# Shaping a minibinder against a Rieske domain protein

Our target is a Rieske domain-containing protein from an unclassified member of Candidatus Omnitrophota.

Here is its sequence, which may be one domain of the protein: MRKWYSIADINTIPRKEGRRVDCGDFELALFNLGDKFVATDNRCPHKGGPLADGIVAGKAVFCPLHNWKINLENGCALTGGEGCVKTYPVKAMNGKVYVALEEGMFHQAEGKMESVAEPSSAADIN

The site on the target combines strands, carrying K16 to R19, I55 to A57, F62, C63, N67 and K69, with loops carrying R15, P50, A52 to G54 and P64 to H66. Our 89-residue minibinder meets it mainly through helices 2 and 5.

We start from this design: MEEIRELLRSKGFSEEDVEQFVDILQALMEAFEDPSPAGESQVYNAIKNASTMYSAFLALYRFFRAKYKDEPGFRSFVRFFRHKLKRYQ

Here is the predicted structure of the unmutated complex.
């Protein structure tokens, strides 16, 4: 089933910045949009460019390889072509950012990511 | 933006490379929320003596780095441009 994983401290991700999150068999791109955090697969729908290395503009990101503009709220291309990446539920609370993943999707390598059933909503900013 | 296209064409760069440069410039202007006509003139002057696409992109990078180094999104700008510069090296 789905579980919530703490993937970052809120204060380590500035506004308009993306961060790559290594989940073992795949990577997430986590973005601070200022008013909320959003998470997508890191591979651009065009040629798999790393969205976490893109430039954020409003609620979208420009992929660094071919400048496809991707809507970060739904994961779908706005310019460049057609296609979408998966998006993931995100909650930011108690100084941490949590992402919801299916159990078994996340493989811890070295450090440990804490999982919880449902984070408390006190200080929820998403 | 037509002046920048004409400048780059006058240097003999391919139409594909010219449009890539302009597309990237437009993305940067949107991301930093300052699509100023003065900014386009400053970019023109920064790249007018570039002899290769790499040197044109490097001049563009240095211009934006100097102007926006203390703004939100700067770290993403550095990572974004690292991909662009590597492509033209």
């Amino acid at each position: 089933m789905r579980k919530w994983y703490s993937i970052a401290d809120i204060n380590t991700i500035p506004r308009k910045e993306g961060r790559r999150v290594d989940c073992g068999d795949f990577e997430l791109a986590l973005f601070n949009l200022g008013d909320k955090f959003v998470a997508t697969d890191n591979r651009c729908p065009h040629k798999g460019g790393p969205l976490a290395d893109g430039i954020v503009a409003g609620k979208a990101v420009f992929c660094p390889l071919h400048n496809w503009k991707i809507n970060l709220e739904n994961g779908c291309a706005l310019t460049g072509g057609e296609g979408c990446v998966k998006t993931y539920p995100v909650k930011a609370m108690n100084g941490k950012v949590y992402v919801a993943l299916e159990e078994g999707m996340f493989h811890q390598a070295e450090g440990k990511m804490e999982s919880v059933a449902e984070p408390s909503s006190a200080a929820d900013i998403n | 933006m037509e002046e920048i296209r004409e400048l780059l064409r006058s240097k003999g760069f391919s139409e594909e490379d010219v449009e890539q440069f302009v597309d990237i410039l437009q993305a940067l202007m949107e991301a930093f929320e300052d699509p100023s006509p003065a900014g386009e003139s400053q970019v023109y002057n920064a790249i007018k003596n570039a002899s290769t696409m790499y040197s044109a992109f490097l001049a563009l990078y240095r211009f934006f780095r100097a102007k926006y180094k203390d703004e939100p999104g700067f770290r993403s700008f550095v990572r974004f441009f690292r991909h662009k510069l590597k492509r033209y090296q």

Every structure and outcome here is a model's prediction, plausible but untested by experiment. Each trial makes substitutions in the best binder so far, the baseline, and we carry them forward only if the variant outperforms it.

## Trial 1: D23G/L28A/R79K

With D23G/L28A/R79K, predicted affinity increases, and this variant becomes the baseline. On helix 5, R79 forms salt bridges with target E17 and D53. Lysine gives these up, keeps a hydrogen bond to the target backbone at G18 and adds one at A52. On helix 2, G23 and A28 withdraw from target N67 and I55. The contacts are mostly losses, so they do not readily explain the gain.

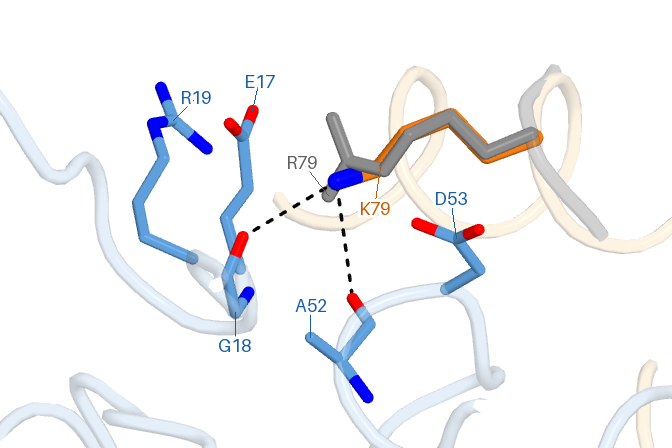
R79K beside target E17, G18, A52 and D53, with the old side chain gray, the new one orange and target residues blue. In every panel, a dashed line is a polar contact in that particular model; the discussion ignores those that don't recur across predictions.

## Trial 2: A28V/E30D/F80I

A28V/E30D/F80I underperforms in silico by a wide margin. Consider F80 on helix 5: it lies against target G54, I55, F62, C63 and P64, while its backbone bonds to that of D53. Isoleucine retains only I55 and P64. Since V28 and D30 preserve their predecessors' contacts, losing the broad, flat ring is the likeliest cause.

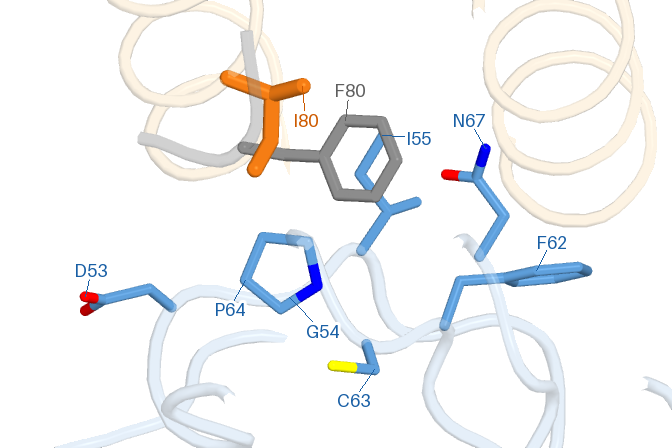
F80I among target G54, I55, F62, C63 and P64.

## Trial 3: G23F/P72W/K79N

G23F/P72W/K79N is expected to be a weaker binder. F23 gains packing against target F62 and N67, and the loop residue W72 against target P14 to K16. But the shorter N79 loses lysine's hydrogen bonds to the target backbone, which may outweigh the added surface.

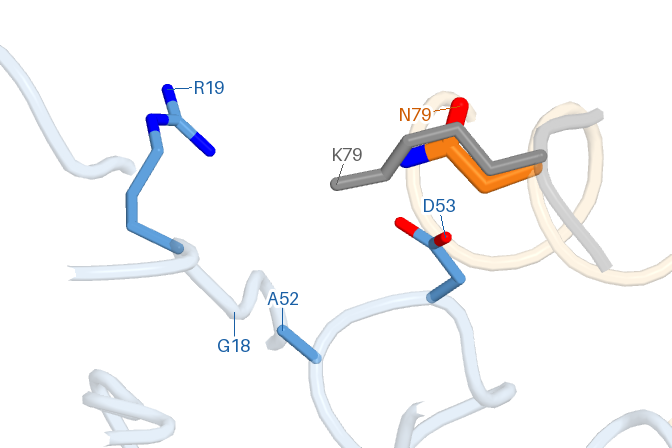
K79N near target G18, A52 and D53.

## Trial 4: E30Y/F80V/K84M

Predicted affinity decreases with E30Y/F80V/K84M. On helix 2, Y30 trades a salt bridge with target K69 for contact with A57. V80 no longer reaches target F62 or C63. On helix 5, M84 lacks the amino group that bonds to target P64, L65 and N67. Any of these losses could contribute.

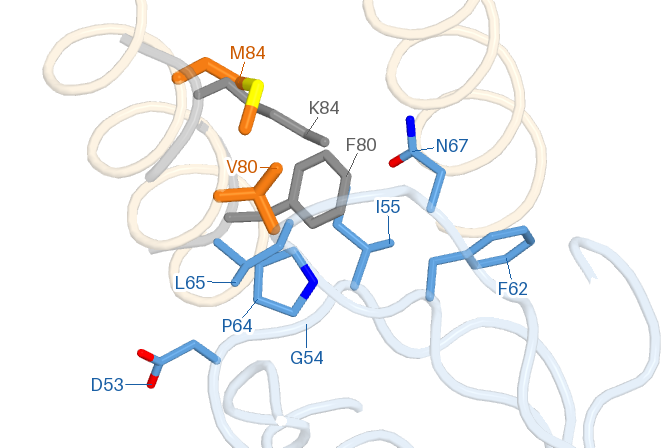
F80V and K84M with target I55, F62, P64, L65 and N67.

## Trial 5: I24N/R75Q/S76Y

Next, I24N/R75Q/S76Y underperforms the baseline in silico. On helix 5, the small S76 hydrogen-bonds to the backbone of target K16. Tyrosine bonds to target G18 and R19 instead, and binder K79 loses its backbone partners, perhaps through crowding. Q75 loosens contact with target E17, while N24 remains peripheral.

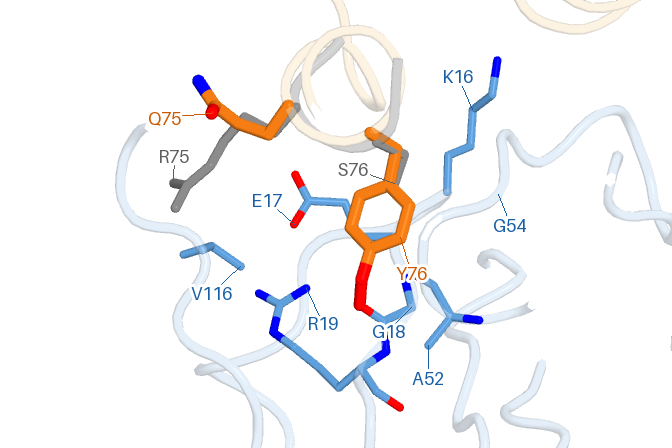
S76Y and R75Q near target K16 to R19, with the old binder laid onto the new pose.

## Trial 6: A31F/K79N/K84N

For A31F/K79N/K84N, we expect weaker binding. On helix 2, F31 adds packing against target K16, I55 and V56. However, N79 loses its hydrogen bonds, and N84 keeps only the one to target P64. Asparagine is polar, but it probably lacks the reach these positions need.

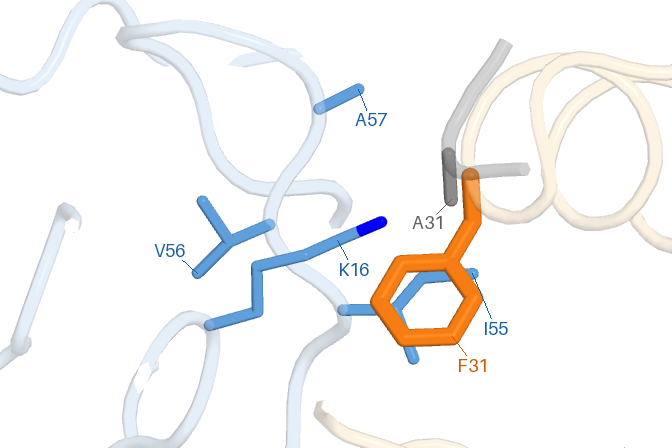
A31F beside target K16, I55, V56 and A57.

## Trial 7: S76L/K79N/K84M

S76L/K79N/K84M sharply decreases predicted affinity. L76 rests against target E17 but has no hydroxyl to offer the K16 backbone, and neither N79 nor M84 holds a lasting contact. Helix 5 loses polar anchors along its length, a plausible reason for so large a drop.

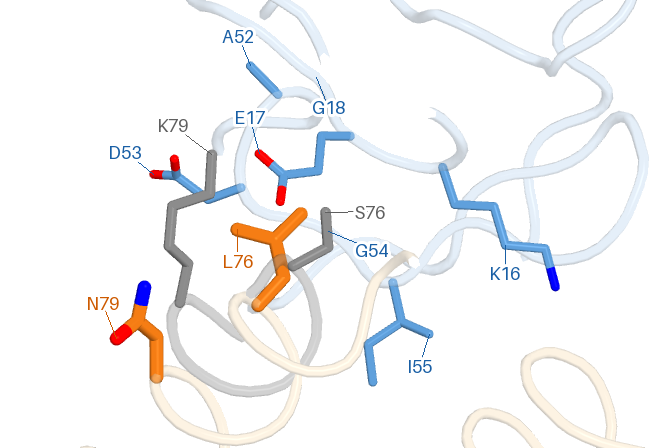
S76L and K79N near target K16, E17, G18, A52 and D53.

## Trial 8: E30K/G73A/S76N

With E30K/G73A/S76N, predicted affinity is essentially unchanged, so we keep the baseline. K30 replaces the salt bridge to target K69 with neighboring positive charges. Meanwhile, A73 in the binder's loop meets target K16, and N76 exchanges serine's hydrogen bond for bonds to the target backbone at G18, A52 and G54. Gains and losses may cancel.

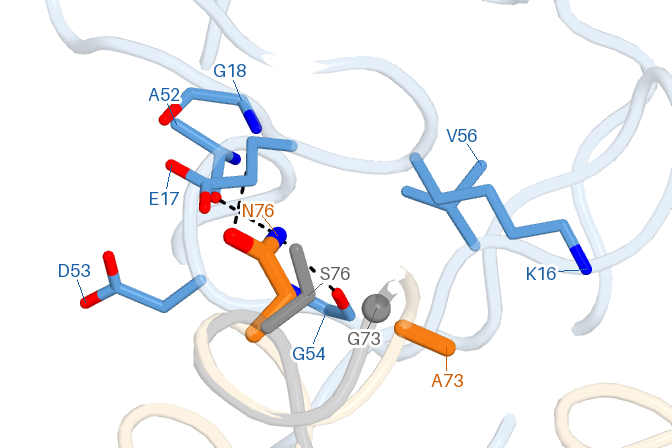
S76N and G73A near target K16, G18, A52 and G54, with the old binder laid onto the new pose.

## Trial 9: A27G/F80Q/K84Q

A27G/F80Q/K84Q underperforms in silico. G27 removes a methyl group that touches target F62, and glycine may also loosen helix 2. Q80 keeps the backbone bond to target D53 but covers less of the hydrophobic patch, while Q84 loses the bonds to target L65 and N67.

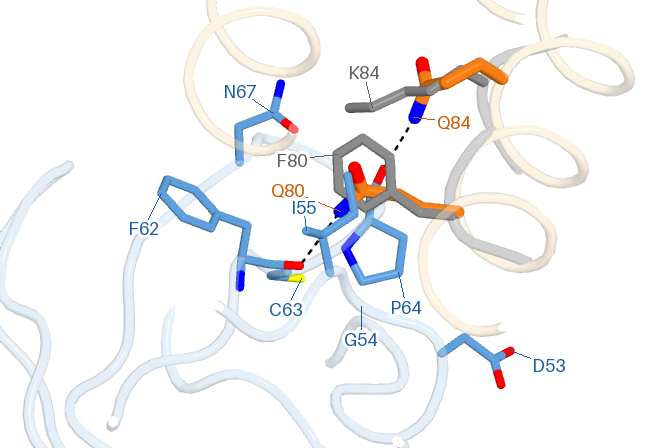
F80Q and K84Q with target D53, I55, F62, P64 and N67.

## Trial 10: E30D/F77R/F80W

E30D/F77R/F80W is expected to be a much weaker binder. D30 keeps its salt bridge, but R77 on helix 5 brings a charge to the nonpolar target I55. W80 gains a hydrogen bond to target P64 yet loses D53, G54, F62 and C63. An aromatic ring alone may not be enough here, as its shape seems to matter.

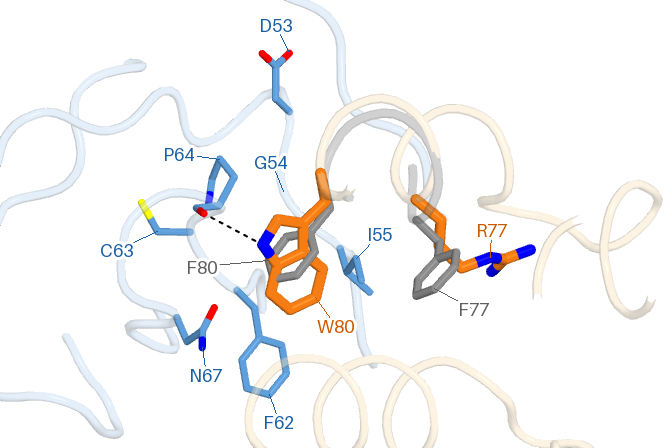
F80W and F77R among target I55, F62, C63 and P64.

## Trial 11: A28I/K69G/F81N

A28I/K69G/F81N greatly increases predicted affinity and becomes our baseline. I28, like alanine, only grazes target I55. Binder positions 69, in a loop, and 81, on helix 5, make no stable target contact before or after. Elsewhere, binder E19, A27 and A31 gain contacts with target N67, I55 and A57, respectively. Helix 2 may settle better, but the substituted residues' own contacts do not explain the result.

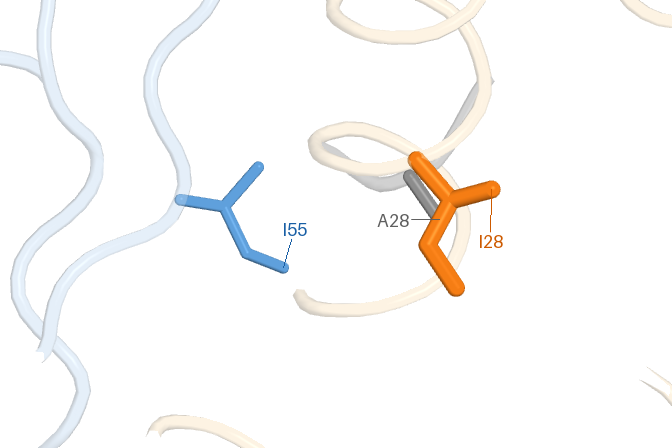
A28I beside target I55.

## Trial 12: I28Y/R75H/H83Y

Against this baseline, I28Y/R75H/H83Y underperforms heavily in silico. On helix 5, Y83 keeps histidine's partners, target P50, D53 and P64, and adds target R20 and L65. H75 still meets target E17, and Y28 remains marginal. Yet the contacts helix 2 has just gained disappear, suggesting that local additions can disturb the overall fit.

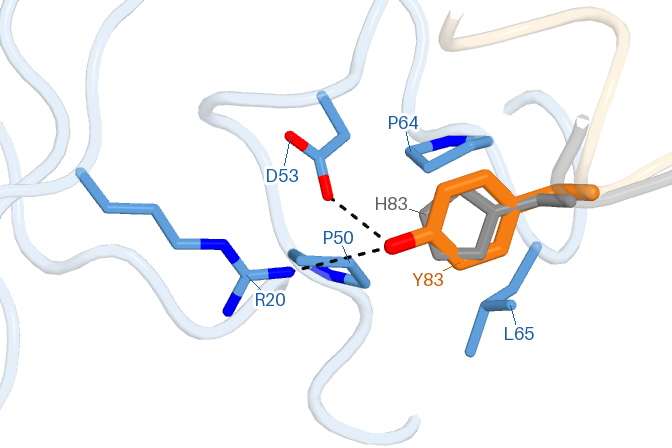
H83Y among target R20, P50, D53, P64 and L65.

## Trial 13: Q20Y/A31V/K79M

With Q20Y/A31V/K79M, predicted affinity decreases steeply. On helix 2, Y20 keeps a hydrogen bond to target L65 and adds packing, while V31 shifts from target A57 to I55. M79 still touches target D53 but loses the bonds to G18 and A52, so length without an amino group appears insufficient.

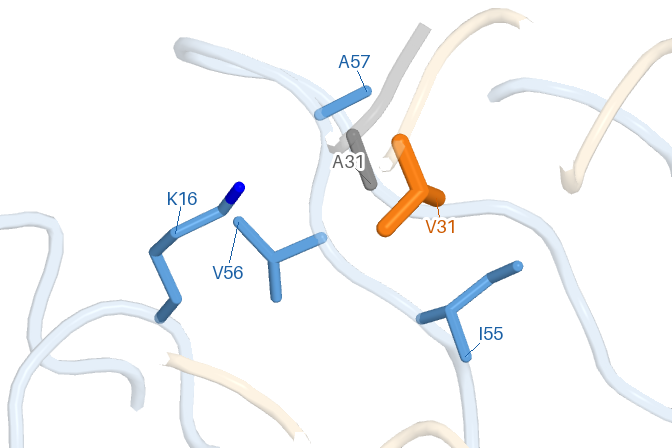
A31V beside target K16, I55, V56 and A57.

## Trial 14: E19H/A27D/F80M

We expect E19H/A27D/F80M to be a far weaker binder. The model cannot place it reliably, so we can reason only from the old contacts. D27 would put a charge against target I55 and F62, and M80 would remove the ring from that same patch. Binder E19 bonds through its backbone, leaving histidine's effect unclear.

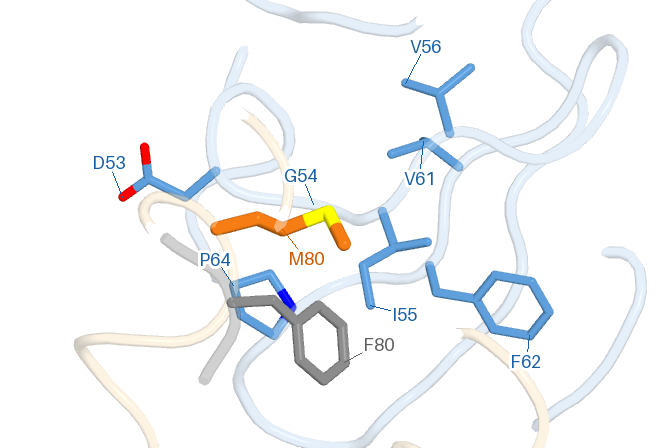
F80M near target I55, F62 and P64, with the variant laid onto the earlier design's pose.

## Trial 15: I24W/S76Y/R87S

I24W/S76Y/R87S substantially underperforms in silico. Y76 again abandons target K16 for E17 and G18. W24 only brushes target N67, and S87 loses arginine's faint contact with target L65 and H66. Binder E19 and A27 also lose contacts, so the added bulk may shift the binder.

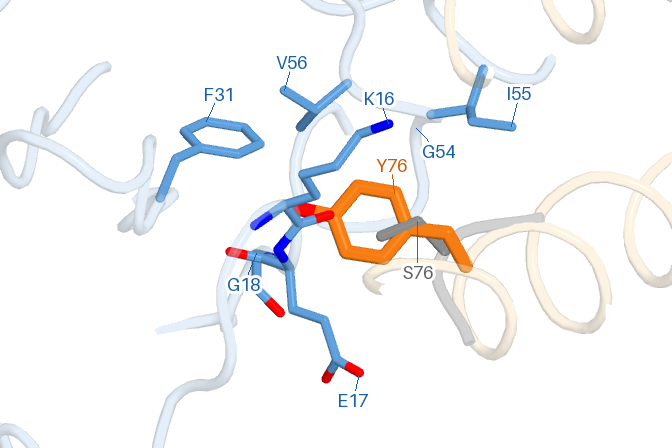
S76Y near target K16, E17 and G18.

## Trial 16: A31I/P72D/S76H

A31I/P72D/S76H brings a large decrease in predicted affinity. No dependable pose emerges, so the new contacts are unknown. In the baseline, binder A31 and S76 both hydrogen-bond to target K16, and P72 rests on target R15. Larger side chains at 31 and 76 might crowd this edge of the site.

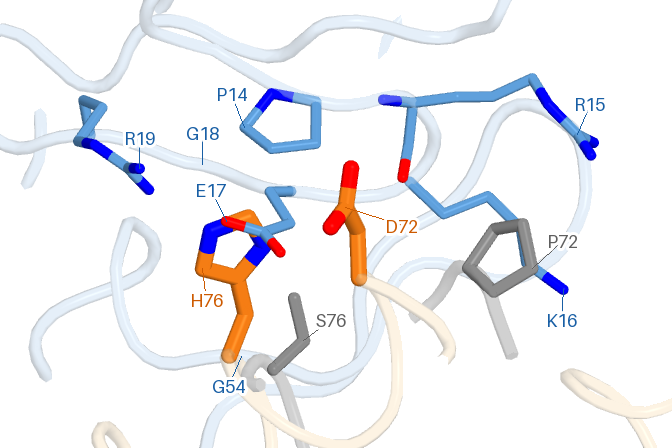
S76H and P72D near target R15, K16 and E17, with the variant laid onto the earlier design's pose.

## What this target wants

The best design comes from trial 11 and combines D23G/L28A/R79K with A28I/K69G/F81N, leaving isoleucine at position 28. It has a confidently modelled interface and is expected to be a much stronger binder than the start.

Its sequence is: MEEIRELLRSKGFSEEDVEQFVGILQAIMEAFEDPSPAGESQVYNAIKNASTMYSAFLALYRFFRAKYGDEPGFRSFVKFNRHKLKRYQ

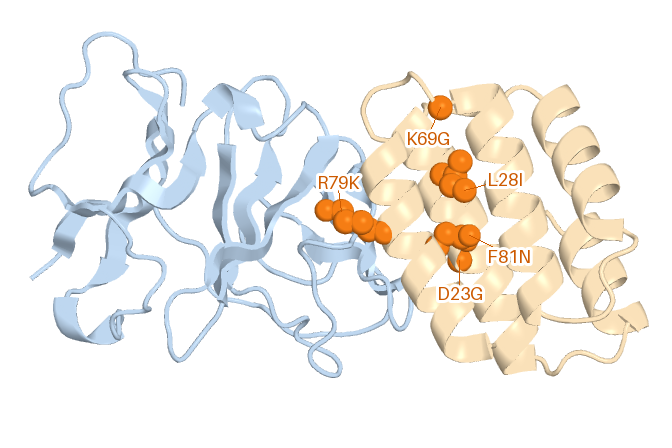
The whole final complex, with the target pale blue, the binder pale orange and side chains that differ from the start as orange spheres.

Because the substitutions come in groups, our lessons about single positions are inferences. The predictions favor phenylalanine at binder position 80, spread over target I55, F62 and P64. Around it, they favor lysines at 79 and 84, long and polar enough to bond to the target backbone, histidine at 83 beside target D53, and a compact polar residue at 76, serine or perhaps asparagine.

On helix 2, they favor alanines at 27 and 31, close against the target's strands, while the salt bridge from binder E30 looks negotiable. Binder I28, G69 and N81 are favored as a set, despite little direct contact.

The predictions argue against replacing F80, shortening the lysines or making them nonpolar, adding bulk at 31 or 76, and placing charge against target I55 and F62. Extra contacts at one position do not reliably make up for lost anchors elsewhere.